Interviewer: The target is cytochrome C biogenesis protein CcdA, possibly a single domain of it. Where does the nanobody sit?

Designer: On a helical surface and the neighboring C-terminal tail. All structures and binding effects here are computed, and none has been tested experimentally.

Interviewer: The target sequence is: MKTYIQISTTTETKEQAQKIAQFLVEKKLAACVQINGPIESTYRWKGKVETSNEWLCLIKTREDLFDIVEAAIKKMHSYETPEIIAVQIIKGSKEYLNWLDAETDNL

The starting nanobody is: QLQLVESGGGLVQAGGSLRLSCTASGSVTAMGWFRQGPGKEREFVAYIFVDDGEGYYADSVKGRFTISRDNAKNTLYLQMNSLKSEDTAVYYCAAFADDGSNDRVWGKGTRVTVSS

Backbone model:
Amino acid sequence: MKTYIQISTTTETKEQAQKIAQFLVEKKLAACVQINGPIESTYRWKGKVETSNEWLCLIKTREDLFDIVEAAIKKMHSYETPEIIAVQIIKGSKEYLNWLDAETDNL
Amino acid sequence: QLQLVESGGGLVQAGGSLRLSCTASGSVTAMGWFRQGPGKEREFVAYIFVDDGEGYYADSVKGRFTISRDNAKNTLYLQMNSLKSEDTAVYYCAAFADDGSNDRVWGKGTRVTVSS
Repeated sequence: MKTYIQISTTTETKEQAQKIAQFLVEKKLAACVQINGPIESTYRWKGKVETSNEWLCLIKTREDLFDIVEAAIKKMHSYETPEIIAVQIIKGSKEYLNWLDAETDNL
Repeated sequence: QLQLVESGGGLVQAGGSLRLSCTASGSVTAMGWFRQGPGKEREFVAYIFVDDGEGYYADSVKGRFTISRDNAKNTLYLQMNSLKSEDTAVYYCAAFADDGSNDRVWGKGTRVTVSS
């Protein structure tokens, strides 16, 4: 039984998000990357609460590709410690999940 | 039918080095190394795409391991330096066939034991 996930990462600019999205889809490491932004992020960094605008990538892929996707994002990302987290897709329409599987690197 | 043959495993002291090899019998689009330690699930180590030759690494091995490929020999290499006891595992070569197949192909594995 295959497990599907949505990976999220954030970038400083839309252009960085687009570069990540293009690479992941082109290499069949993700079926789809949706870019949403700008978003406002509030977080504690080095002891200070900060707010910034970012661009959110929502990456649809298989769980067994997480580690490769993580490595690719880290190589391309401008942040030293980028957000790279996954949530499980518990259910999806059969047609959509079949498409997701067909469009990812499943050798 | 794509086949993968690994070699280069063995016993090595902590801090030492080993080089793993994996030869593919057919055309591939990408190749990589995975490993399975005692009582653990198989985990990603390193990956390389044939078209750009860039290596991608798990955090646990970055800076110590180098993945590379000799395209003429259709052979994948993993240079493992500064080995640690936690690197002890069976190392598996994996590849994606350039033939329209949907299955990842695995080698039989090569054992690496790092002694303290």

Numbering runs sequentially along each chain, without an antibody scheme. What happens with serine in place of the nanobody's Tyr56 and lysine in place of its Arg104?

Designer: Computed binding goes down sharply. Tyr56 lies against target Phe23, Ala71, Ala72 and Lys75, a patch serine is probably too small to cover. The variant has no reliable placement, though, and neither mutation is isolated.

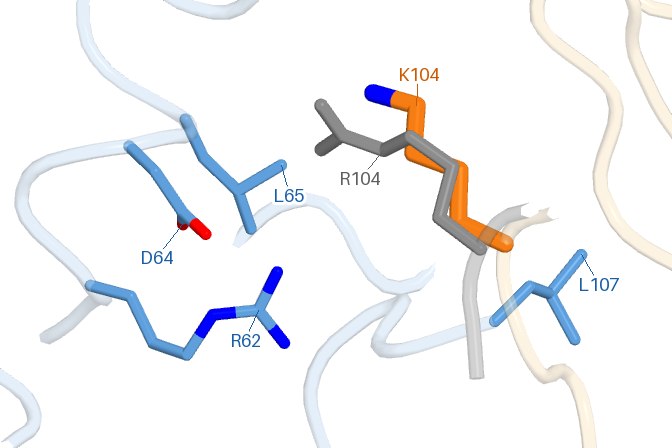
Lysine (orange) replaces Arg104 (gray), overlaid on the earlier pose, with target Arg62, Asp64, Leu65 and Leu107 in blue. Throughout, dashed lines are the polar contacts of just the one model drawn; only those that persist from model to model count as bonds in the text.

Interviewer: And serine in place of Gly55?

Designer: It is predicted to weaken binding. Glycine's backbone hydrogen-bonds to target Lys75, perhaps in a conformation serine adopts less easily, but the new pose is uncertain.

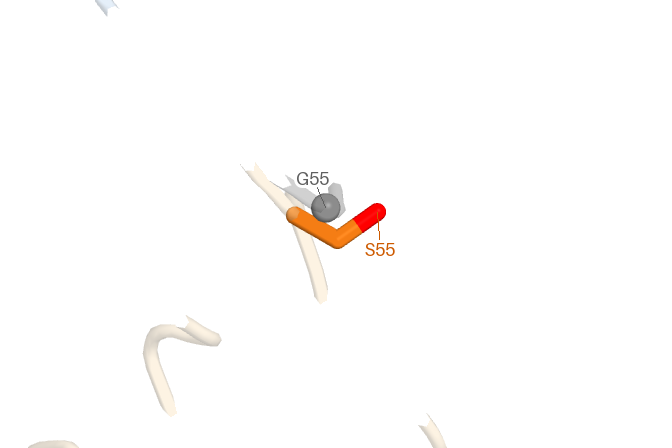
Serine replaces the nanobody's Gly55.

Interviewer: What about asparagine in place of Asp52, in the second binding loop, CDR2?

Designer: Computed binding holds steady, so the starting design stays. A salt bridge to target Lys27 gives way to glancing contact with that lysine and target Phe23, suggesting the bridge contributes little.

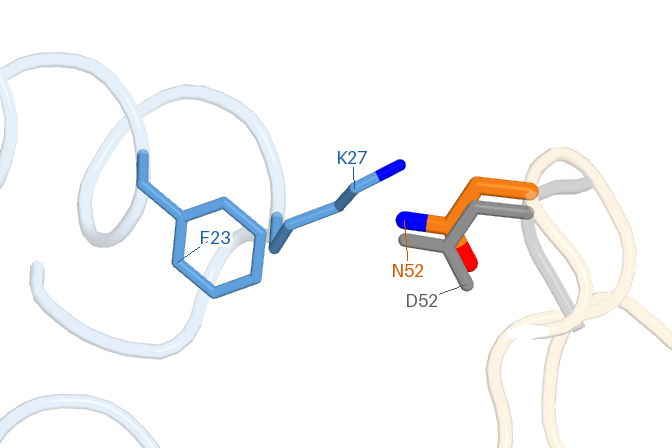
Asparagine replaces Asp52, with target Phe23 and Lys27.

Interviewer: In CDR3, aspartate in place of Asn102 and tyrosine in place of Arg104?

Designer: The pair is inferior by the score. Asn102 only grazes target Asn106, and Arg104 sits near the similarly charged target Arg62. With no dependable new pose, the contacts leave the decline unexplained.

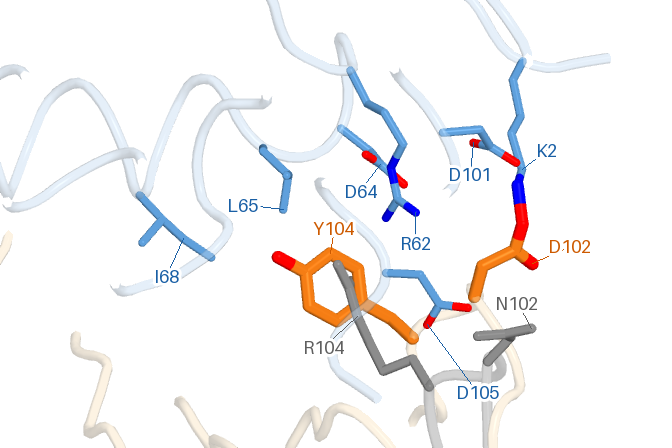
Aspartate and tyrosine replace Asn102 and Arg104, with target Arg62, Asp101 and Asp105.

Interviewer: Arginine in place of Asn102?

Designer: Predicted binding is about the same, and the mutation is left out. Arginine reaches further, forming a salt bridge with target Asp105 and a hydrogen bond to the backbone of target Ala102. Nanobody Phe96 loses contact with target Leu107, which may offset that.

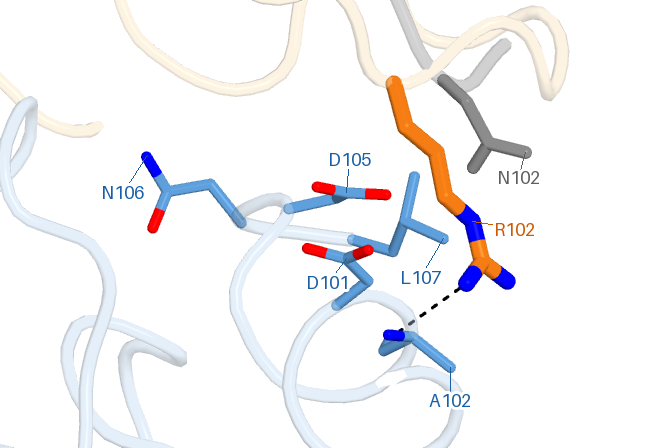
Arginine replaces Asn102, with target Ala102, Asp105 and Leu107.

Interviewer: How about arginine in place of Asp51, with aspartate in place of Asn102?

Designer: Together they are predicted to diminish binding. Position 51 loses its salt bridge to target Lys27, while position 102 gains one to target Lys28. Positive charge may be unwelcome near those lysines, though either mutation could be responsible.

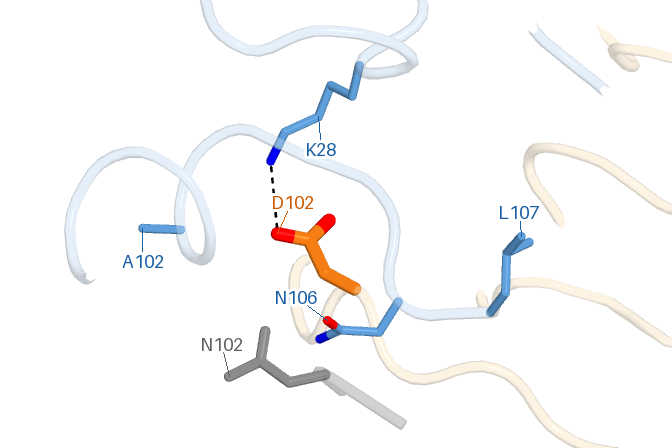
Aspartate replaces Asn102, with target Lys28 and Asn106.

Interviewer: Tryptophan in place of Asn102 and lysine in place of Arg104?

Designer: Computed binding goes down, and the complex cannot be modeled with confidence. Tryptophan adds bulk beside the target's tail, and lysine keeps the positive charge that lay near target Arg62, but the cause is unclear.

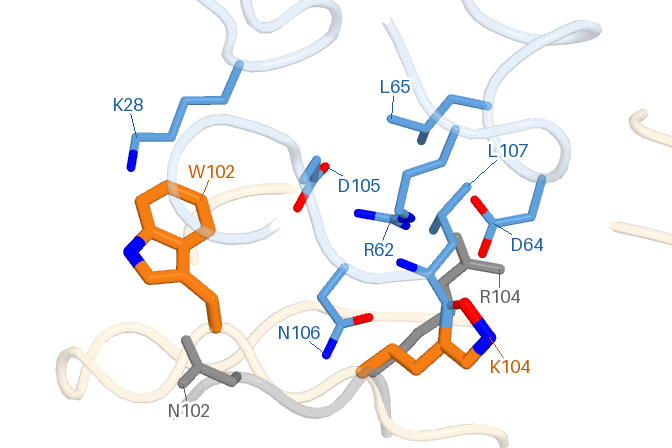
Tryptophan and lysine replace Asn102 and Arg104, with target Lys28, Arg62 and Asn106.

Interviewer: What does histidine in place of Arg104 do?

Designer: It is predicted to boost binding greatly, giving the best design so far. The nanobody shifts, and histidine rests against target Asp105 and Leu107 while hydrogen-bonding to the backbone of target Asn106. Nanobody Phe34 also meets target Leu107. Being smaller and mostly neutral, histidine probably eases repulsion from target Arg62 and lets CDR3 pair with the tail.

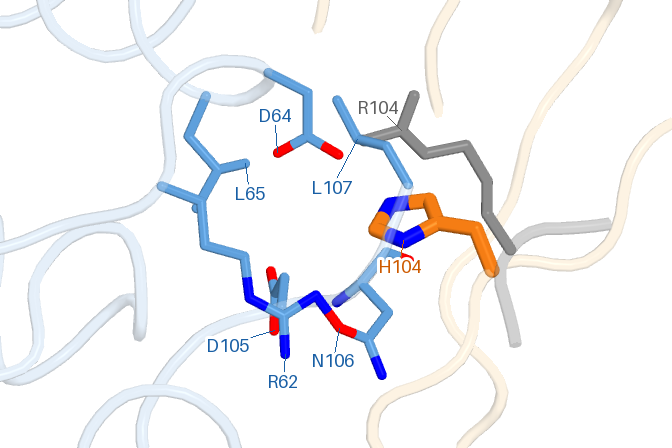
Histidine replaces Arg104, with target Arg62, Asp105, Asn106 and Leu107.

Interviewer: Keeping His104, what about isoleucine in place of both Tyr47 and Asp51?

Designer: That is inferior by the score. Position 47 still touches target Ile68, but position 51 loses its bridge to target Lys27. Nanobody His104 also loses its backbone pairing with target Asn106, which may contribute.

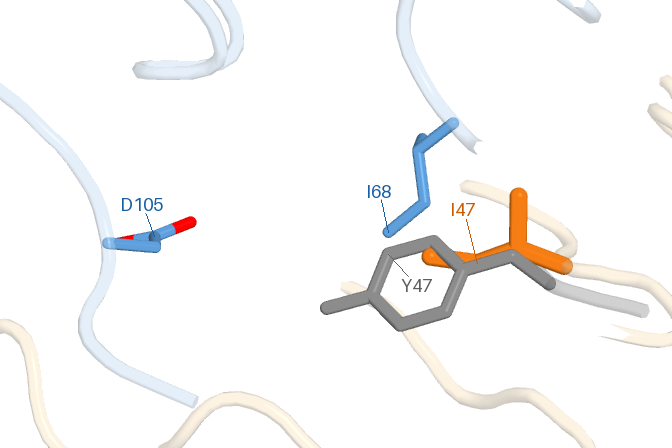
Isoleucine replaces Tyr47, with target Ile68 and Asp105.

Interviewer: Aspartate in place of Gly55 and phenylalanine in place of Tyr56?

Designer: Computed binding hardly moves, so neither is kept. Aspartate retains the backbone hydrogen bond to target Lys75 and adds a salt bridge, so glycine is not essential in this pairing. Phenylalanine covers the same patch as tyrosine, suggesting the ring matters more than the hydroxyl.

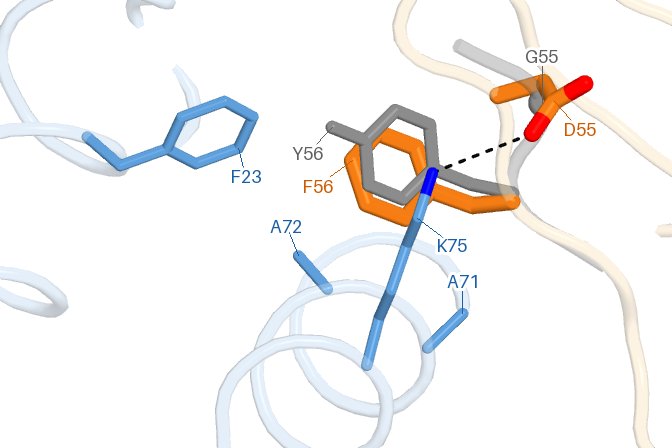
Aspartate and phenylalanine replace Gly55 and Tyr56, with target Phe23, Ala71, Ala72 and Lys75.

Interviewer: And proline in place of Asp52, with tryptophan in place of Tyr56?

Designer: They are predicted to weaken binding severely. Position 52 remains peripheral, while tryptophan reaches target Leu29 and Ile68 and leaves target Ala71. Nanobody Asp51 loses its salt bridge and Gly55 its hydrogen bond. A larger ring or a stiffer backbone could be distorting the loop.

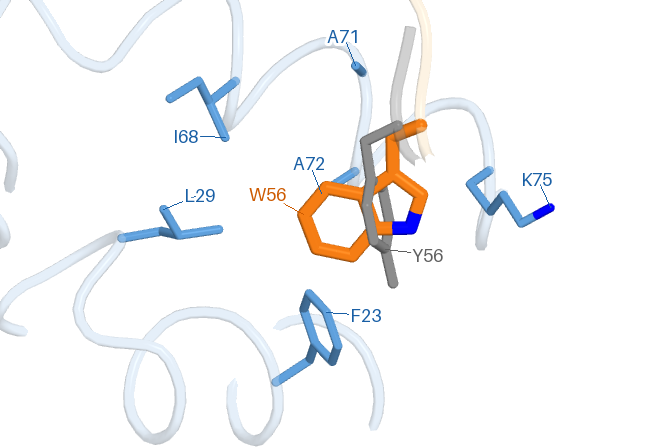
Tryptophan replaces Tyr56, with target Phe23, Leu29, Ile68 and Lys75.

Interviewer: In CDR1, arginine in place of Thr29?

Designer: Computed binding goes up, making this the best design so far. Threonine has no stable contact, whereas arginine forms a salt bridge with target Asp105, apparently outweighing its closeness to target Lys28. Nanobody Phe96 also gains contact with target Asn106 and Leu107, although some other tail contacts disappear.

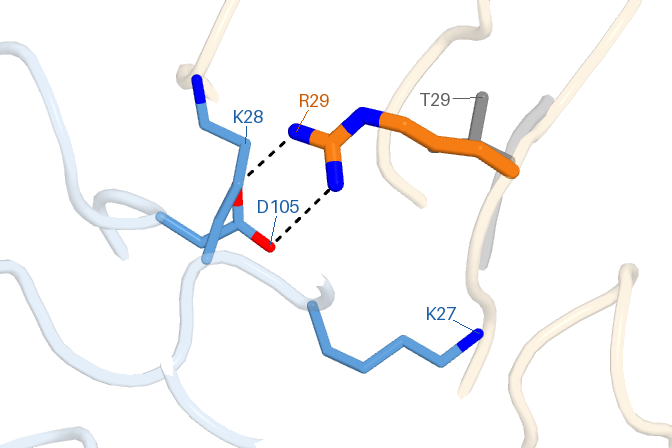
Arginine replaces Thr29, with target Lys27, Lys28 and Asp105.

Interviewer: Then glycine in place of that Arg29?

Designer: It is far inferior by the score. The bridge to target Asp105 vanishes, the nanobody shifts, and its Phe34 and Phe49 lose target Leu107 and Phe23, respectively. Glycine may also loosen the loop.

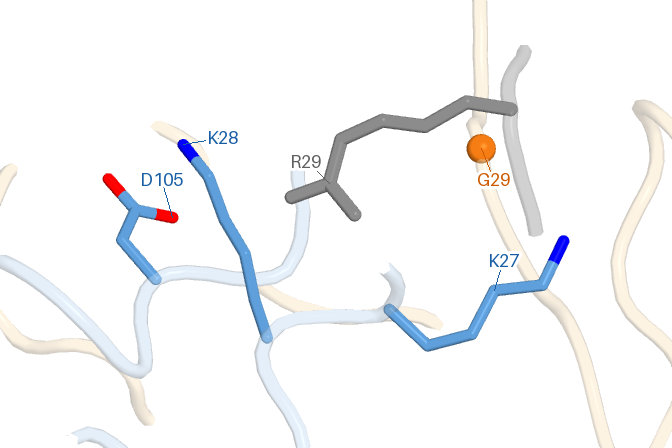
Glycine replaces Arg29, with target Lys27, Lys28 and Asp105.

Interviewer: This round has glutamine in place of Asp103 and tyrosine in place of His104. How does it fare?

Designer: Computed binding goes down steeply. Position 103 loses its hydrogen bond to target Asn106. Tyrosine still lies along the tail, but nanobody Phe34 and Phe96 each lose a contact there. The missing bond or tyrosine's bulk could explain it.

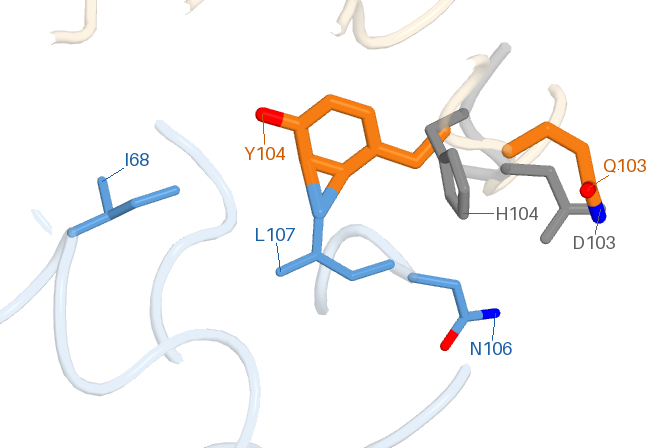
Glutamine and tyrosine replace Asp103 and His104, with target Ile68, Asn106 and Leu107.

Interviewer: Glycine in place of Asp51?

Designer: Predicted binding is essentially unchanged, and aspartate stays. Glycine gives up the bridge to target Lys27, so losing that bridge probably does not by itself explain the earlier declines involving position 51.

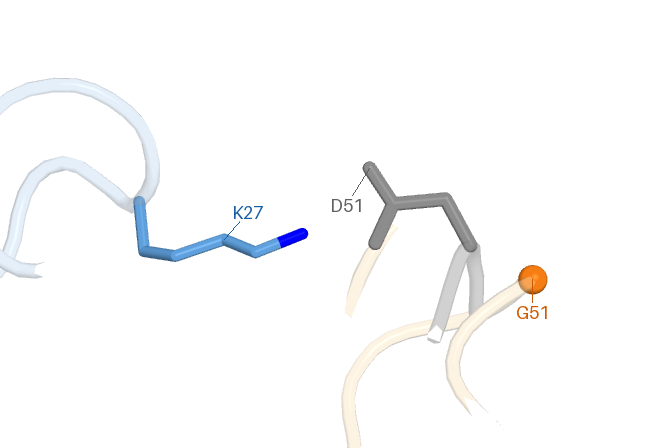
Glycine replaces Asp51, with target Lys27.

Interviewer: What about glutamate in place of Asp51 and valine in place of His104?

Designer: The pair is predicted to strengthen binding, and both carry forward. Glutamate keeps the bridge to target Lys27. Valine, well suited to extended strands, pairs backbone to backbone with target Asn106 and rests against target Leu107. Nanobody Asn102 gains a hydrogen bond to target Lys28. Neither mutation can be credited alone.

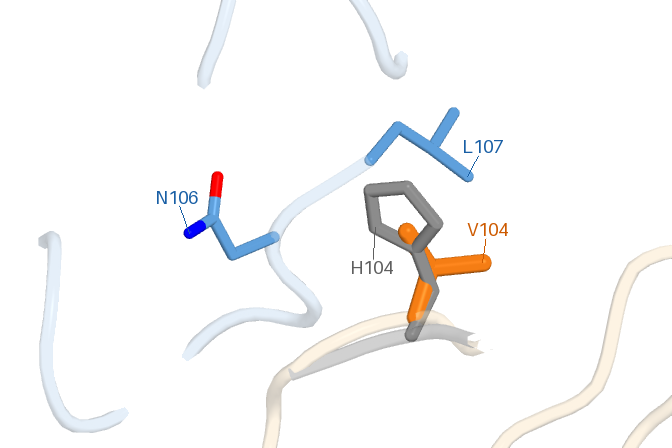
Valine replaces His104, with target Asn106 and Leu107.

Interviewer: Leucine in place of Phe49?

Designer: That is predicted to diminish binding greatly. Phenylalanine nestles against target Phe23, Lys27 and Leu29. Leucine yields no trustworthy pose, suggesting this patch needs a broad, flat ring as well as hydrophobicity.

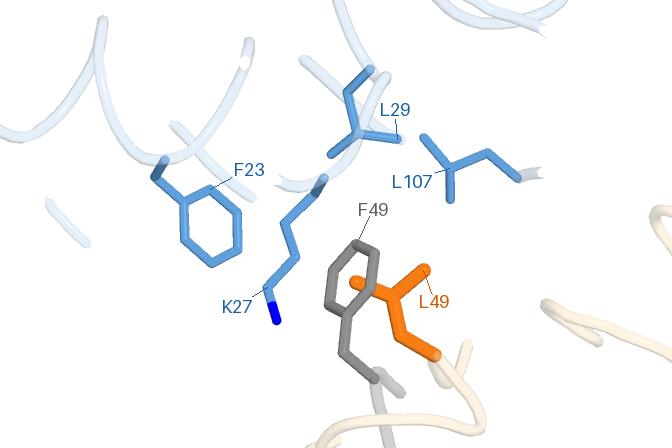
Leucine replaces Phe49, with target Phe23, Lys27, Leu29 and Leu107.

Interviewer: Glutamate in place of Asp103?

Designer: The two are about level by the score, so aspartate remains. The longer acid preserves the hydrogen bond to target Asn106 and adds packing there, perhaps balancing contacts lost by nanobody Asn102.

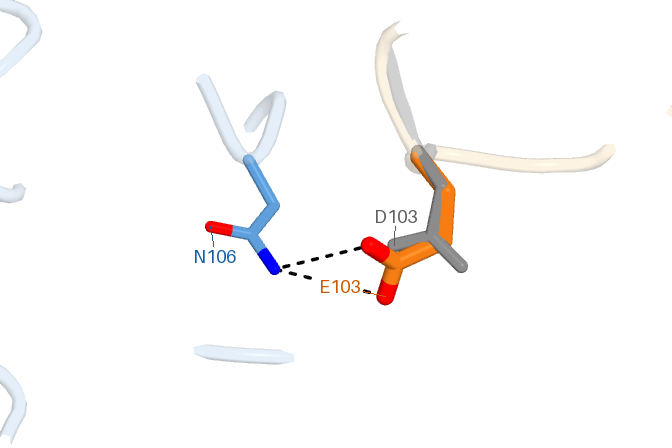
Glutamate replaces Asp103, with target Asn106.

Interviewer: And glutamate in place of Arg29?

Designer: Computed binding goes down a long way. No clear pose emerges, but reversing the charge would plausibly turn attraction to target Asp105 into repulsion.

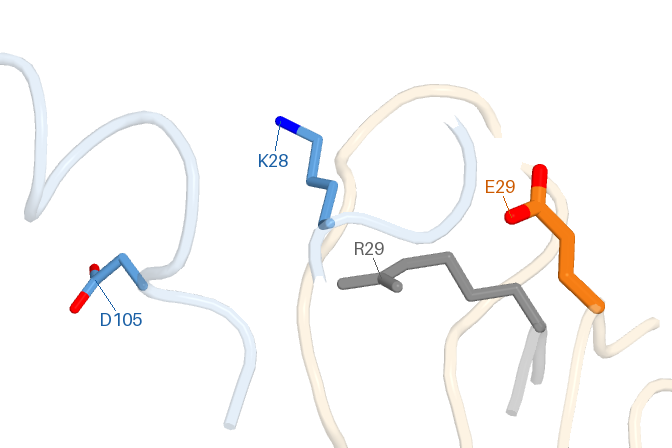
Glutamate replaces Arg29, with target Lys28 and Asp105.

Interviewer: Which design is best overall?

Designer: The one with arginine in place of Thr29, glutamate in place of Asp51 and valine in place of Arg104, which is far superior to the start by the score.

Its sequence is: QLQLVESGGGLVQAGGSLRLSCTASGSVRAMGWFRQGPGKEREFVAYIFVEDGEGYYADSVKGRFTISRDNAKNTLYLQMNSLKSEDTAVYYCAAFADDGSNDVVWGKGTRVTVSS

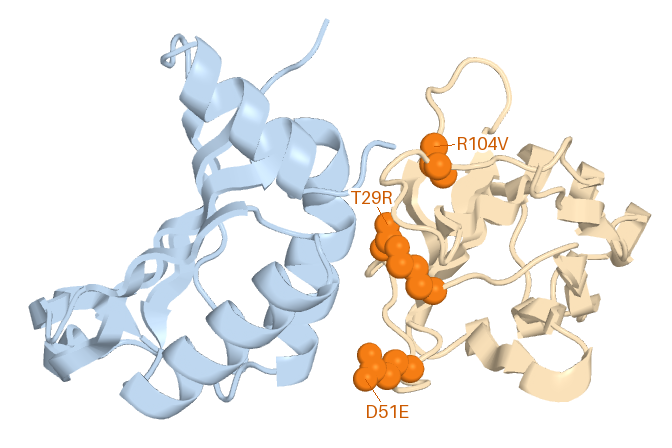
The final complex shows the target in pale blue, the nanobody in pale orange and side chains changed from the start as orange spheres.

Interviewer: What does this target want from a binder?

Designer: The predictions favor aromatic rings against the helical surface: nanobody Phe44 and Tyr47 on target Ile68, and nanobody Phe49 and Tyr56 around target Phe23. Phenylalanine also appears acceptable at 56. Nanobody acids at 51, 54 and 59 meet target lysines, although the bridge from 51 seems dispensable.

Along the target's tail, they favor a binder with arginine at 29 to reach target Asp105, an acid at 103 to hydrogen-bond with target Asn106, and a modestly sized, uncharged residue at 104 that allows backbone pairing.

They argue against glycine or glutamate at binder position 29, leucine at 49 and serine at 55, and against keeping arginine at 104. Serine or tryptophan at 56 and lysine or tyrosine at 104 also look unfavorable, though these appear only alongside other mutations.